# An antibody Fv against a DUF4926 domain-containing protein

The target, a DUF4926 domain-containing protein from Gammaproteobacteria: MCLGCFKSLREYDVVKVITEVKEQPKIEIGDIGTILLIFNNGEAFEVENILNNGDTKWQSTLTRKQIKWVKASE

The starting Fv, with its heavy (HC) and light (LC) chains each numbered sequentially: VH: QVQLQESGPGLVKPSETLSLTCSISGVTSSRALRSWIRQSPGKGLEWIGYIFNSRYTNYNPSLKSRLTISVDTSKNQFSLKITSVTAADTAVYYCASSKGGRHKYFAYWGQGTPVTVSS VL: EIVLTQSPATLSVSPGGRASLSCRASQSVRGFLSWYQQKPGQAPRLVIYGASRLATDISPRFSGSRSGTDFNLTISRMQSGDFAVYFCQQHFSSPLTFGQGTKLEIK

Structure prediction before any mutation:
């Protein structure tokens, strides 16, 4: 079975963008983000990508299909 | 650069509704959490709630049944209503905002407005 | 609800000295703890977030650390503007909660 395929994502989980996000060119495939809020019955995720200097590169609402779980945040 | 300012009556009668408005100036993220926090004399700080995207609210359970937080995007304002107030609601009320959605901490604060619940 | 317990209630430090303030969480908040400074008649001001990250425009004399559920705020080379009340706040789970404060006063 695919471990992680059945797990619900949680607030503060780290995710990776795996699809193109149209109309939001700052969001690049491969970008790492942290889930801040979950809504729409677990189908919508407010995600923030933070640059190495601590500034926000972008923050946007993404769908489950646009992201892949990486790890729980520490 | 970012400034928040509370406004509203400083005196509210018991059983009535406390109503405050926070005006925001300067450049802030449209994705920030707009929050209310209060501070009682001698009791410290208590988080009241936040609103995200003008729609999604999260309220302190101790106050949830009496709370409404709402946004007026055309005026860049958000508001707090607490119904059926008692002396326990006497506090300095702060509006606050996160810097984006990062980690639900409060990067920007208003100066605070004292509210007294008294006959 | 996660209770944050700060100690000591009051800490006296000479100017130029070093202060260490403690905050203990009643359960894990991971690294999601922030610190605020509040001077009389003013709103709280964010100094540390994410346990150890320095907020914008805050002197690097301020530092934060974590050991499990125990968190510390350290202020080196105390200046007159550093004497204030300090609050910790967990931003891990709802409801968001604050510690009761530590008053840092001139010795």
């Amino acid at each position: 079975m695919c471990l992680g395929c059945f797990k619900s994502l949680r607030e503060y989980d780290v995710v990776k963008v795996i699809t193109e996000v149209k109309e939001q060119p700052k969001i690049e495939i491969g970008d790492i983000g942290t889930i801040l809020l979950i809504f729409n019955n677990g189908e919508a995720f407010e995600v923030e990508n933070i640059l190495n200097n601590g500034d926000t590169k972008w923050q946007s609402t993404l769908t489950r299909k646009q992201i892949k779980w990486v790890k729980a945040s520490e | 650069q970012v400034q928040l300012q509370e406004s509203g009556p400083g005196l509210v009668k018991p059983s009535e509704t406390l109503s405050l408005t926070c005006s925001i100036s300067g450049v802030t993220s449209s994705r920030a959490l707009r929050s209310w926090i209060r501070q009682s004399p001698g009791k410290g700080l208590e988080w009241i709630g936040y609103i995200f995207n003008s729609r999604y609210t999260n309220y302190n359970p101790s106050l949830k049944s009496r709370l409404t937080i709402s946004v007026d995007t055309s005026k860049n304002q958000f508001s707090l209503k607490i119904t059926s107030v008692t002396a326990a609601d006497t506090a300095v009320y702060y509006c606050a905002s996160s810097k984006g959605g990062r980690h639900k901490y409060f990067a920007y604060w208003g100066q605070g407005t004292p509210v007294t619940v008294s006959s | 609800e996660i209770v944050l317990t700060q100690s000591p209630a009051t800490l006296s430090v000479s100017p130029g000295g070093r202060a260490s303030l403690s905050c203990r969480a009643s359960q894990s908040v991971r690294g999601f703890l922030s610190w605020y400074q509040q001077k009389p008649g003013q709103a709280p001001r964010l100094v540390i977030y994410g346990a150890s990250r320095l907020a914008t425009d805050i002197s690097p004399r301020f530092s934060g650390s974590r050991s499990g559920t125990d968190f510390n705020l350290t202020i080196s080379r105390m200046q007159s503007g550093d004497f204030a009340v300090y609050f910790c706040q967990q931003h891990f789970s709802s409801p968001l909660t604050f510690g009761q404060g530590t008053k840092l006063e001139i010795k």

All structures and effects described here come from computational prediction, and real binding may differ.

## CDR-H1 and CDR-H2

Round 1 combines HC R31H, HC Y56F and LC F32V, for essentially no change in predicted affinity. HC Arg31 forms a salt bridge with the target's Glu46, lies against Gln59, and hydrogen bonds to Gln59 and Thr61. The shorter histidine only grazes Glu46 and Gln59. HC Phe56 still meets the target's Phe39, and LC Val32 its Tyr12. The arginine's network seems dispensable, unless the other mutations compensate. The starting design remains the running best.

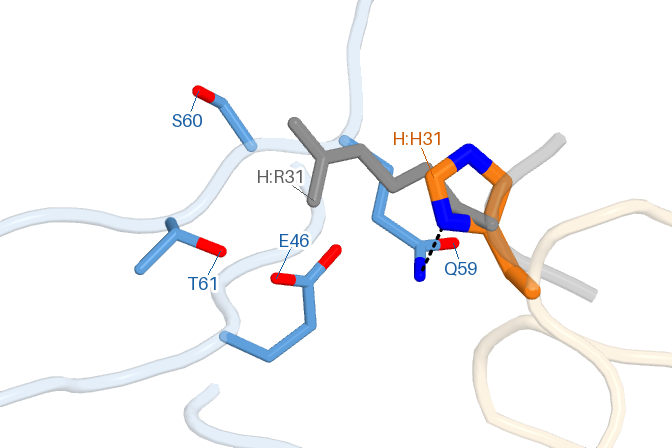
HC R31H beside target Glu46, Gln59 and Thr61, with the old side chain gray, the new one orange and target residues blue. These views use one predicted model apiece and draw its polar contacts as dashes; a bond that most other predictions lack is treated as absent in the text.

Under round 2's HC R31F and HC F52Y, the interface is predicted to become weaker. HC Phe52 originally rests against the target's Leu37, Phe39 and Glu46. Tyrosine adds a hydroxyl to that largely hydrophobic contact, while HC 31 loses its charge. The variant cannot be placed reliably, so its contacts are unknown.

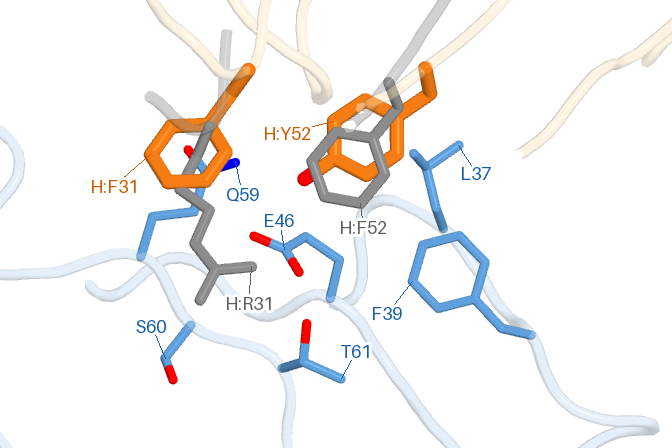
HC F52Y and R31F with target Leu37, Phe39, Glu46 and Gln59.

Round 3 compares HC R31F alone with the running best: predicted weaker, again with an uncertain binding mode. This mutation could therefore account for round 2. Phenylalanine cannot replace arginine's polar bonds, but histidine also gives them up, so the bulkier ring may simply fit poorly in this version of the interface.

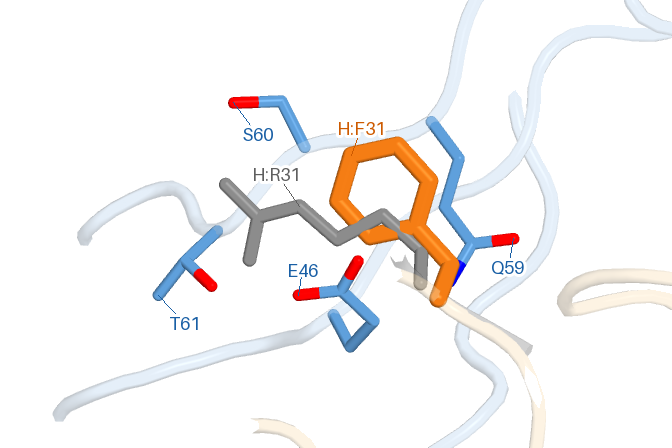
HC R31F with target Glu46, Gln59 and Thr61.

In round 4, HC Y50Q with HC F52N leaves predicted binding about unchanged. Both original rings contact the target's Leu37. HC Gln50 hardly reaches it, while HC Asn52 keeps the contact with Phe39 and hydrogen bonds to Thr61. The binder shifts, bringing HC Leu33 against target Phe39 and HC Tyr56 against Ala44 and Thr61, and pulling LC Arg30 from Arg10, Ser73 and Glu74. The gains plausibly offset the losses.

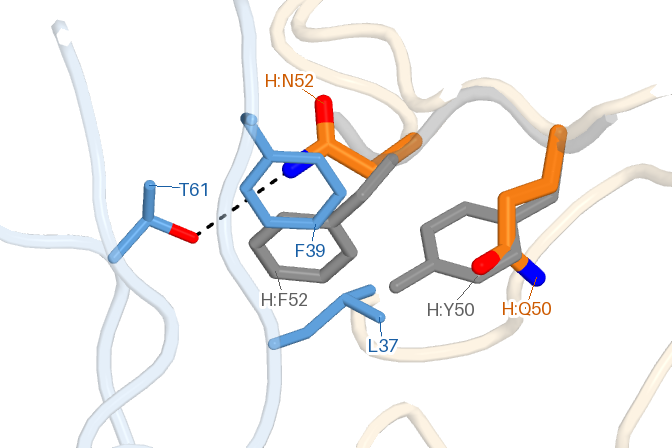
HC F52N and Y50Q with target Leu37, Phe39 and Thr61, the old binder overlaid on the new pose.

If HC Y56F is applied alone, as in round 5, binding is expected to stay flat. Either ring lies against the target's Phe39, suggesting that the hydroxyl matters little. Elsewhere, HC Gly101 loses its backbone hydrogen bond to target Gln59 without evident cost.

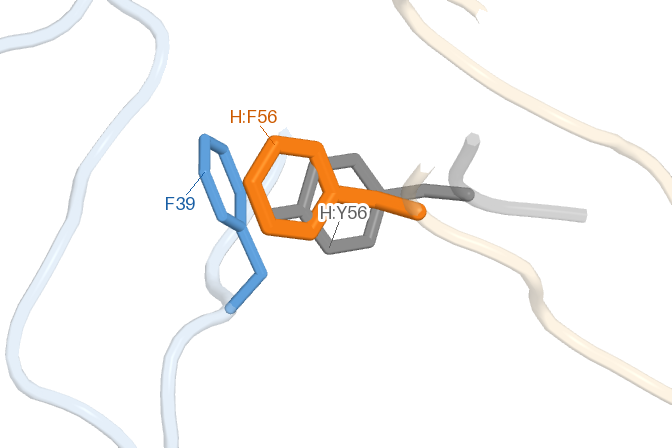
HC Y56F with target Phe39.

Round 6's sequence, containing HC F52M, is predicted to bind about as tightly as the running best. Methionine keeps the target's Phe39 but lets go of Leu37 and Glu46. The binder shifts again: HC Tyr50 reaches Phe39, and HC Tyr56 reaches Ala44 and Thr61, while HC Gly101 loses Gln59 and LC Arg30 leaves Arg10 and Glu74. This patch appears to accept several packing arrangements.

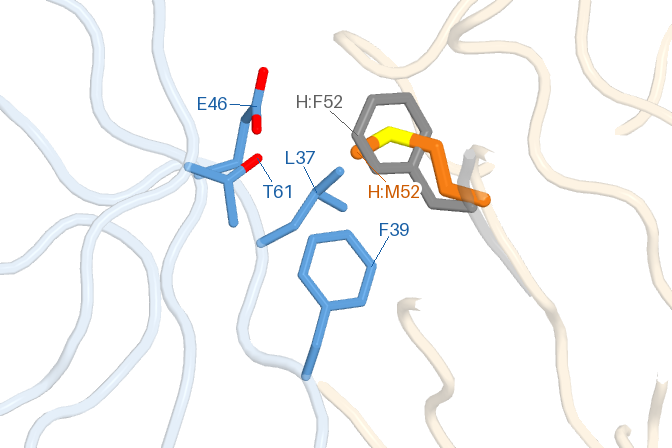
HC F52M with target Leu37, Phe39, Glu46 and Thr61, the old binder overlaid on the new pose.

## CDR-H3 and the surrounding loops

Round 7 brings HC G101K and a loss in predicted affinity. HC Gly101 bonds to the target's Gln59 through its backbone, and the lysine variant has no dependable placement. A long, charged side chain may be hard to accommodate so near the target's hydrophobic Leu36.

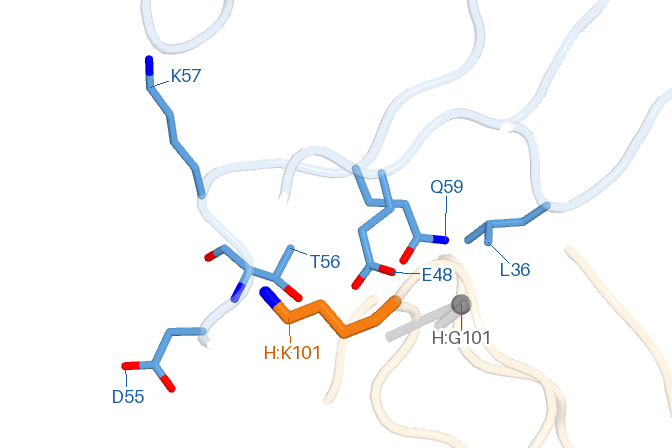
HC G101K with target Leu36, Glu48 and Gln59, the variant overlaid on the earlier design's pose.

Under HC R31Q, HC F52K and LC Y49S, in round 8, the modelled interface becomes weaker. The framework residue LC Tyr49 only brushes the target's Gly54, so it has little contact to lose. A charge beside target Leu37 and Phe39 is a plausible liability, but the binding mode is unresolved and no mutation can be singled out.

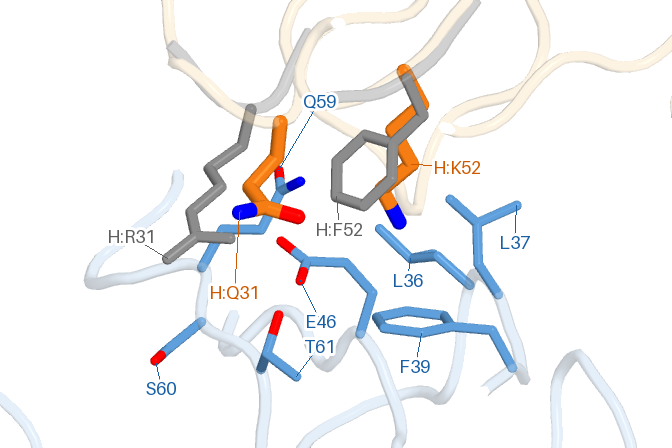
HC F52K and R31Q with target Leu37, Phe39, Glu46 and Gln59, the variant overlaid on the earlier design's pose.

Round 9 sets HC K104Y and LC F92D against the running best: predicted weaker, with no reliable pose. HC Lys104 pairs with the target's Glu11 and hydrogen bonds to the backbone of Leu36, while LC Phe92 rests on Tyr12. Tyrosine cannot form that salt bridge, and aspartate replaces an aromatic contact with a charge. Either could be responsible.

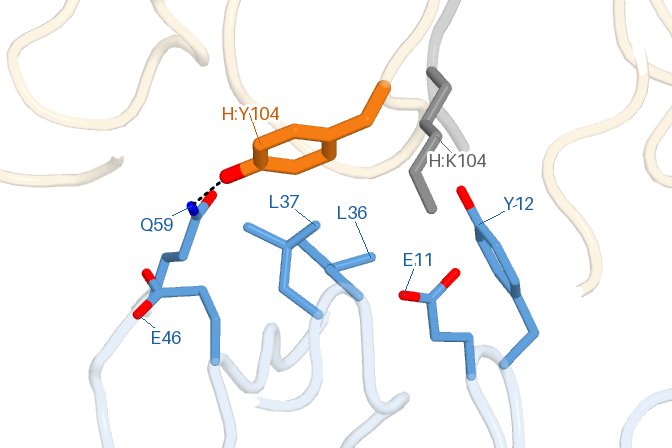
HC K104Y with target Glu11, Tyr12 and Leu36.

In round 10, HC G101M with HC R102N weakens predicted binding. HC Arg102 lies along the target's Ile50, with backbone-mediated hydrogen bonds to Glu48 and Gly54. Asparagine lacks its reach and charge, and methionine puts another long side chain at HC 101. With no trustworthy placement, both explanations remain open.

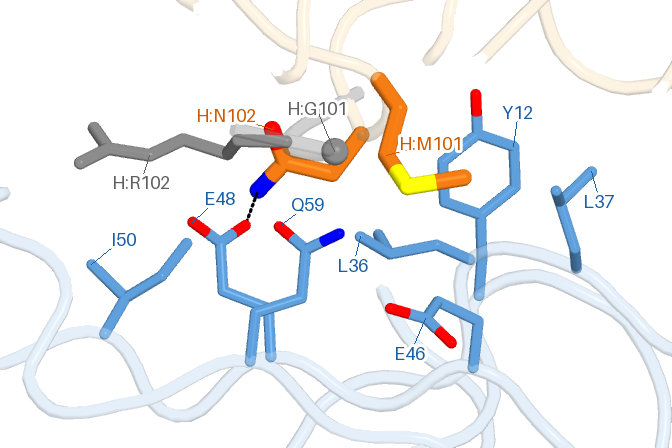
HC G101M and R102N with target Leu36, Glu48, Ile50 and Gln59.

If HC F52G and HC R102K are applied, in round 11, binding is expected to go down. Glycine removes the side chain facing the target's Phe39. Lysine keeps the charge at HC 102 but lacks arginine's broad hydrogen-bonding group. The pose is uncertain, and the two effects cannot be separated.

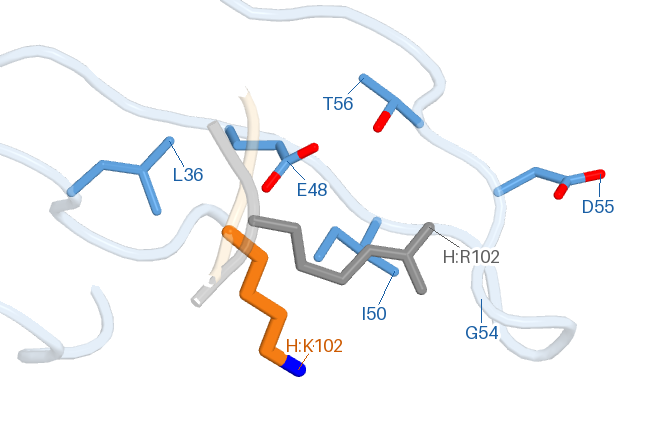
HC R102K with target Glu48, Ile50 and Gly54.

## CDR-L1 and CDR-H3

Round 12's sequence, containing LC R30I, is predicted to bind with roughly unchanged tightness. LC Arg30 hydrogen bonds to the backbone of the target's Ser73 and touches Glu74, but sits near the like-charged Arg10. Isoleucine rests against Ser73 and Glu74, perhaps trading the hydrogen bond for relief from repulsion.

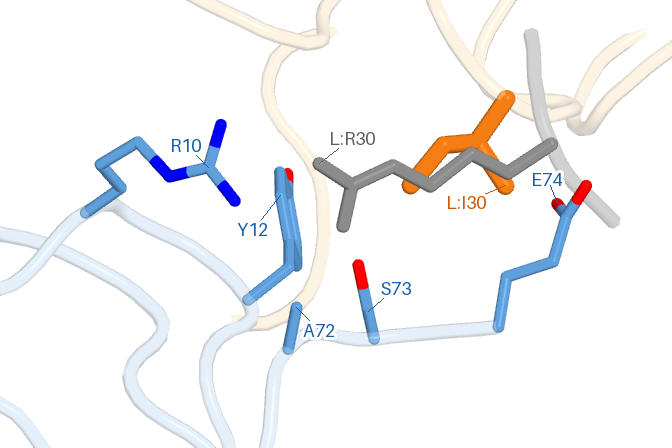
LC R30I with target Arg10, Ser73 and Glu74.

Round 13 combines HC F52L, HC K104R and LC G31R, for a loss in predicted affinity. Leucine keeps HC 52 hydrophobic, and arginine keeps HC 104 positive, though it may fit less well between the target's Glu11 and Leu36. LC Gly31, which just skims target Glu74, gains considerable bulk. No reliable pose emerges to explain the loss, and the starting design is still the running best.

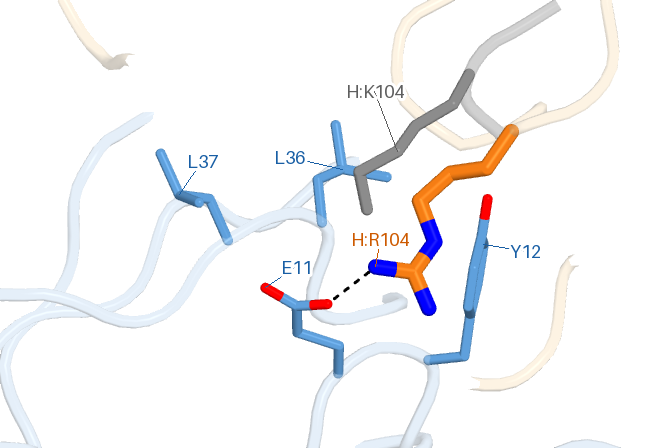
HC K104R with target Glu11, Tyr12, Leu36 and Leu37.

Under HC G101T, in round 14, the interface is predicted to become much stronger. Where glycine offers only a backbone bond to the target's Gln59, threonine hydrogen bonds to Gln59 and also nestles against Leu36 and Leu37. Its compact side chain, with a methyl and a hydroxyl, seems suited to this mixed surface in a way that lysine is not.

The neighbouring HC Arg102 gains contact with target Leu36, a backbone hydrogen bond to Tyr12 and a hydrogen bond to Thr56, and now forms a salt bridge with Glu48. HC Arg31 loses its bond to target Thr61, and LC Arg30 moves away from Arg10. This variant becomes the running best.

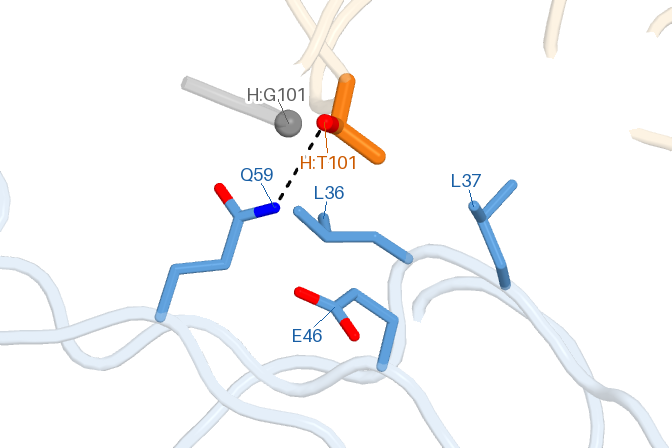
HC G101T with target Leu36, Leu37 and Gln59.

Round 15 compares HC T101I, HC R102Y and LC F92Y with the new running best: predicted far weaker, with no dependable placement. Isoleucine lacks threonine's hydroxyl for the target's Gln59, and tyrosine at HC 102 cannot pair with Glu48. Those losses seem likelier causes than an extra hydroxyl on LC 92 beside target Tyr12, though none is isolated.

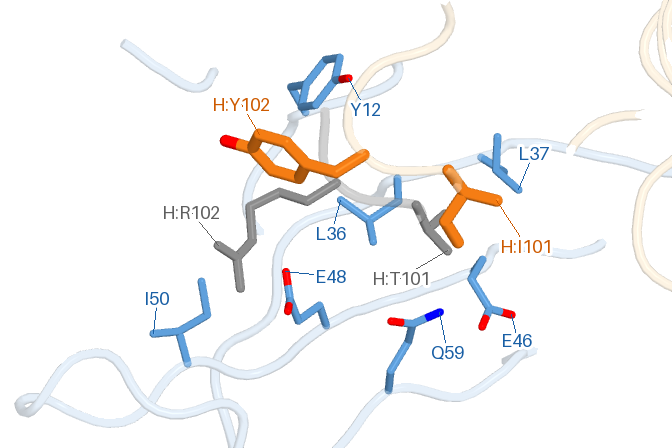
HC R102Y and T101I with target Leu36, Leu37, Glu48 and Gln59.

## The rim near Gln59, Phe39 and Tyr12 of the target

In round 16, HC R31N with HC S98T strengthens predicted binding. In the running best, HC Arg31 merely leans on the target's Gln59, and asparagine does the same. Neither serine nor threonine at HC 98 holds a steady target contact. The contacts do not explain the gain, and both mutations are carried forward.

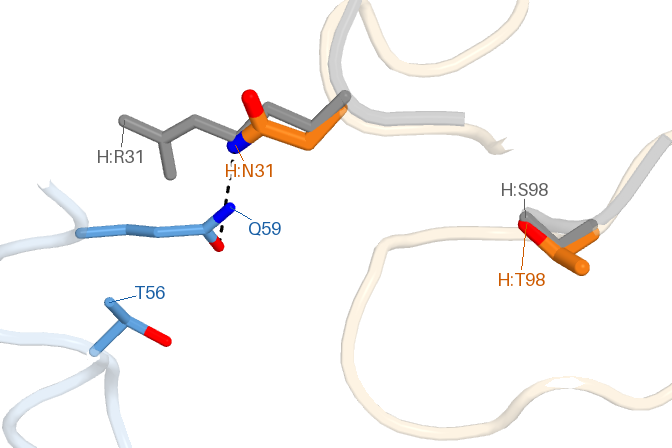
HC R31N and S98T with target Thr56 and Gln59.

If HC N31F, HC Y56W and LC F32M are applied, in round 17, binding is expected to go up. The larger ring of HC Trp56 covers the target's Phe39 and extends to Asn40. HC Phe31 stays against Gln59 and LC Met32 against Tyr12, while HC Arg102 gains packing and a hydrogen bond with Thr34. The credit cannot be divided, and all three are kept. Phenylalanine at HC 31, unfavorable in round 3, is at least tolerated now, possibly because this position no longer supplies polar bonds.

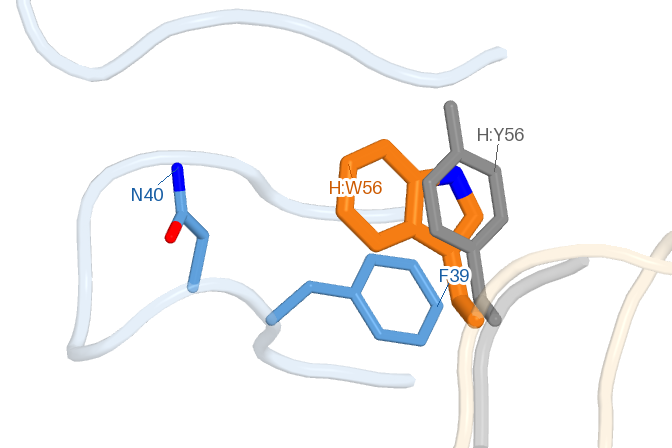
HC Y56W with target Phe39 and Asn40.

## The whole interface

The best design overall carries HC R31F, Y56W, S98T and G101T, plus LC F32M. It has a confidently modelled interface and is predicted to bind far better than the start.

Its sequence: VH: QVQLQESGPGLVKPSETLSLTCSISGVTSSFALRSWIRQSPGKGLEWIGYIFNSRWTNYNPSLKSRLTISVDTSKNQFSLKITSVTAADTAVYYCASTKGTRHKYFAYWGQGTPVTVSS VL: EIVLTQSPATLSVSPGGRASLSCRASQSVRGMLSWYQQKPGQAPRLVIYGASRLATDISPRFSGSRSGTDFNLTISRMQSGDFAVYFCQQHFSSPLTFGQGTKLEIK

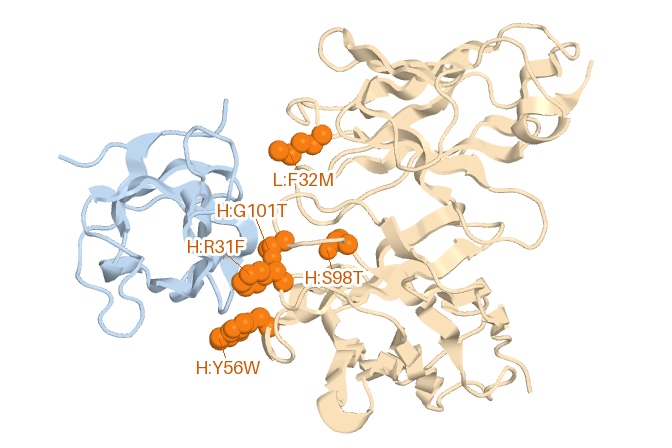
The final complex, with the target pale blue, the binder pale orange and side chains that differ from the start as orange spheres.

The predictions favor a binder anchored by CDR-H3 on the target's strands. HC 101 wants a small side chain that can both pack and hydrogen bond, and threonine against Leu36, Leu37 and Gln59 is the only mutation that improves the prediction on its own. Arginine at HC 102 spans target Tyr12, Thr34, Leu36, Glu48 and Ile50, while lysine at HC 104 links Glu11, Tyr12 and the Leu36 backbone. Every variant replacing either fares worse, though always alongside other mutations.

Around this core, the favored design covers target Leu37, Phe39 and Asn40 with aromatics at HC 50, 52 and 56, and Tyr12 with hydrophobic residues at LC 32 and 92. HC 50 and 52 accept some substitutions with a shift in pose, LC 30 accepts arginine or isoleucine, and the preference at HC 31 depends on context. The predictions argue against long side chains at HC 101 and against giving up the positive charges at HC 102 and 104. More tentatively, they disfavor charged residues facing the target's Phe39 or in place of LC Phe92.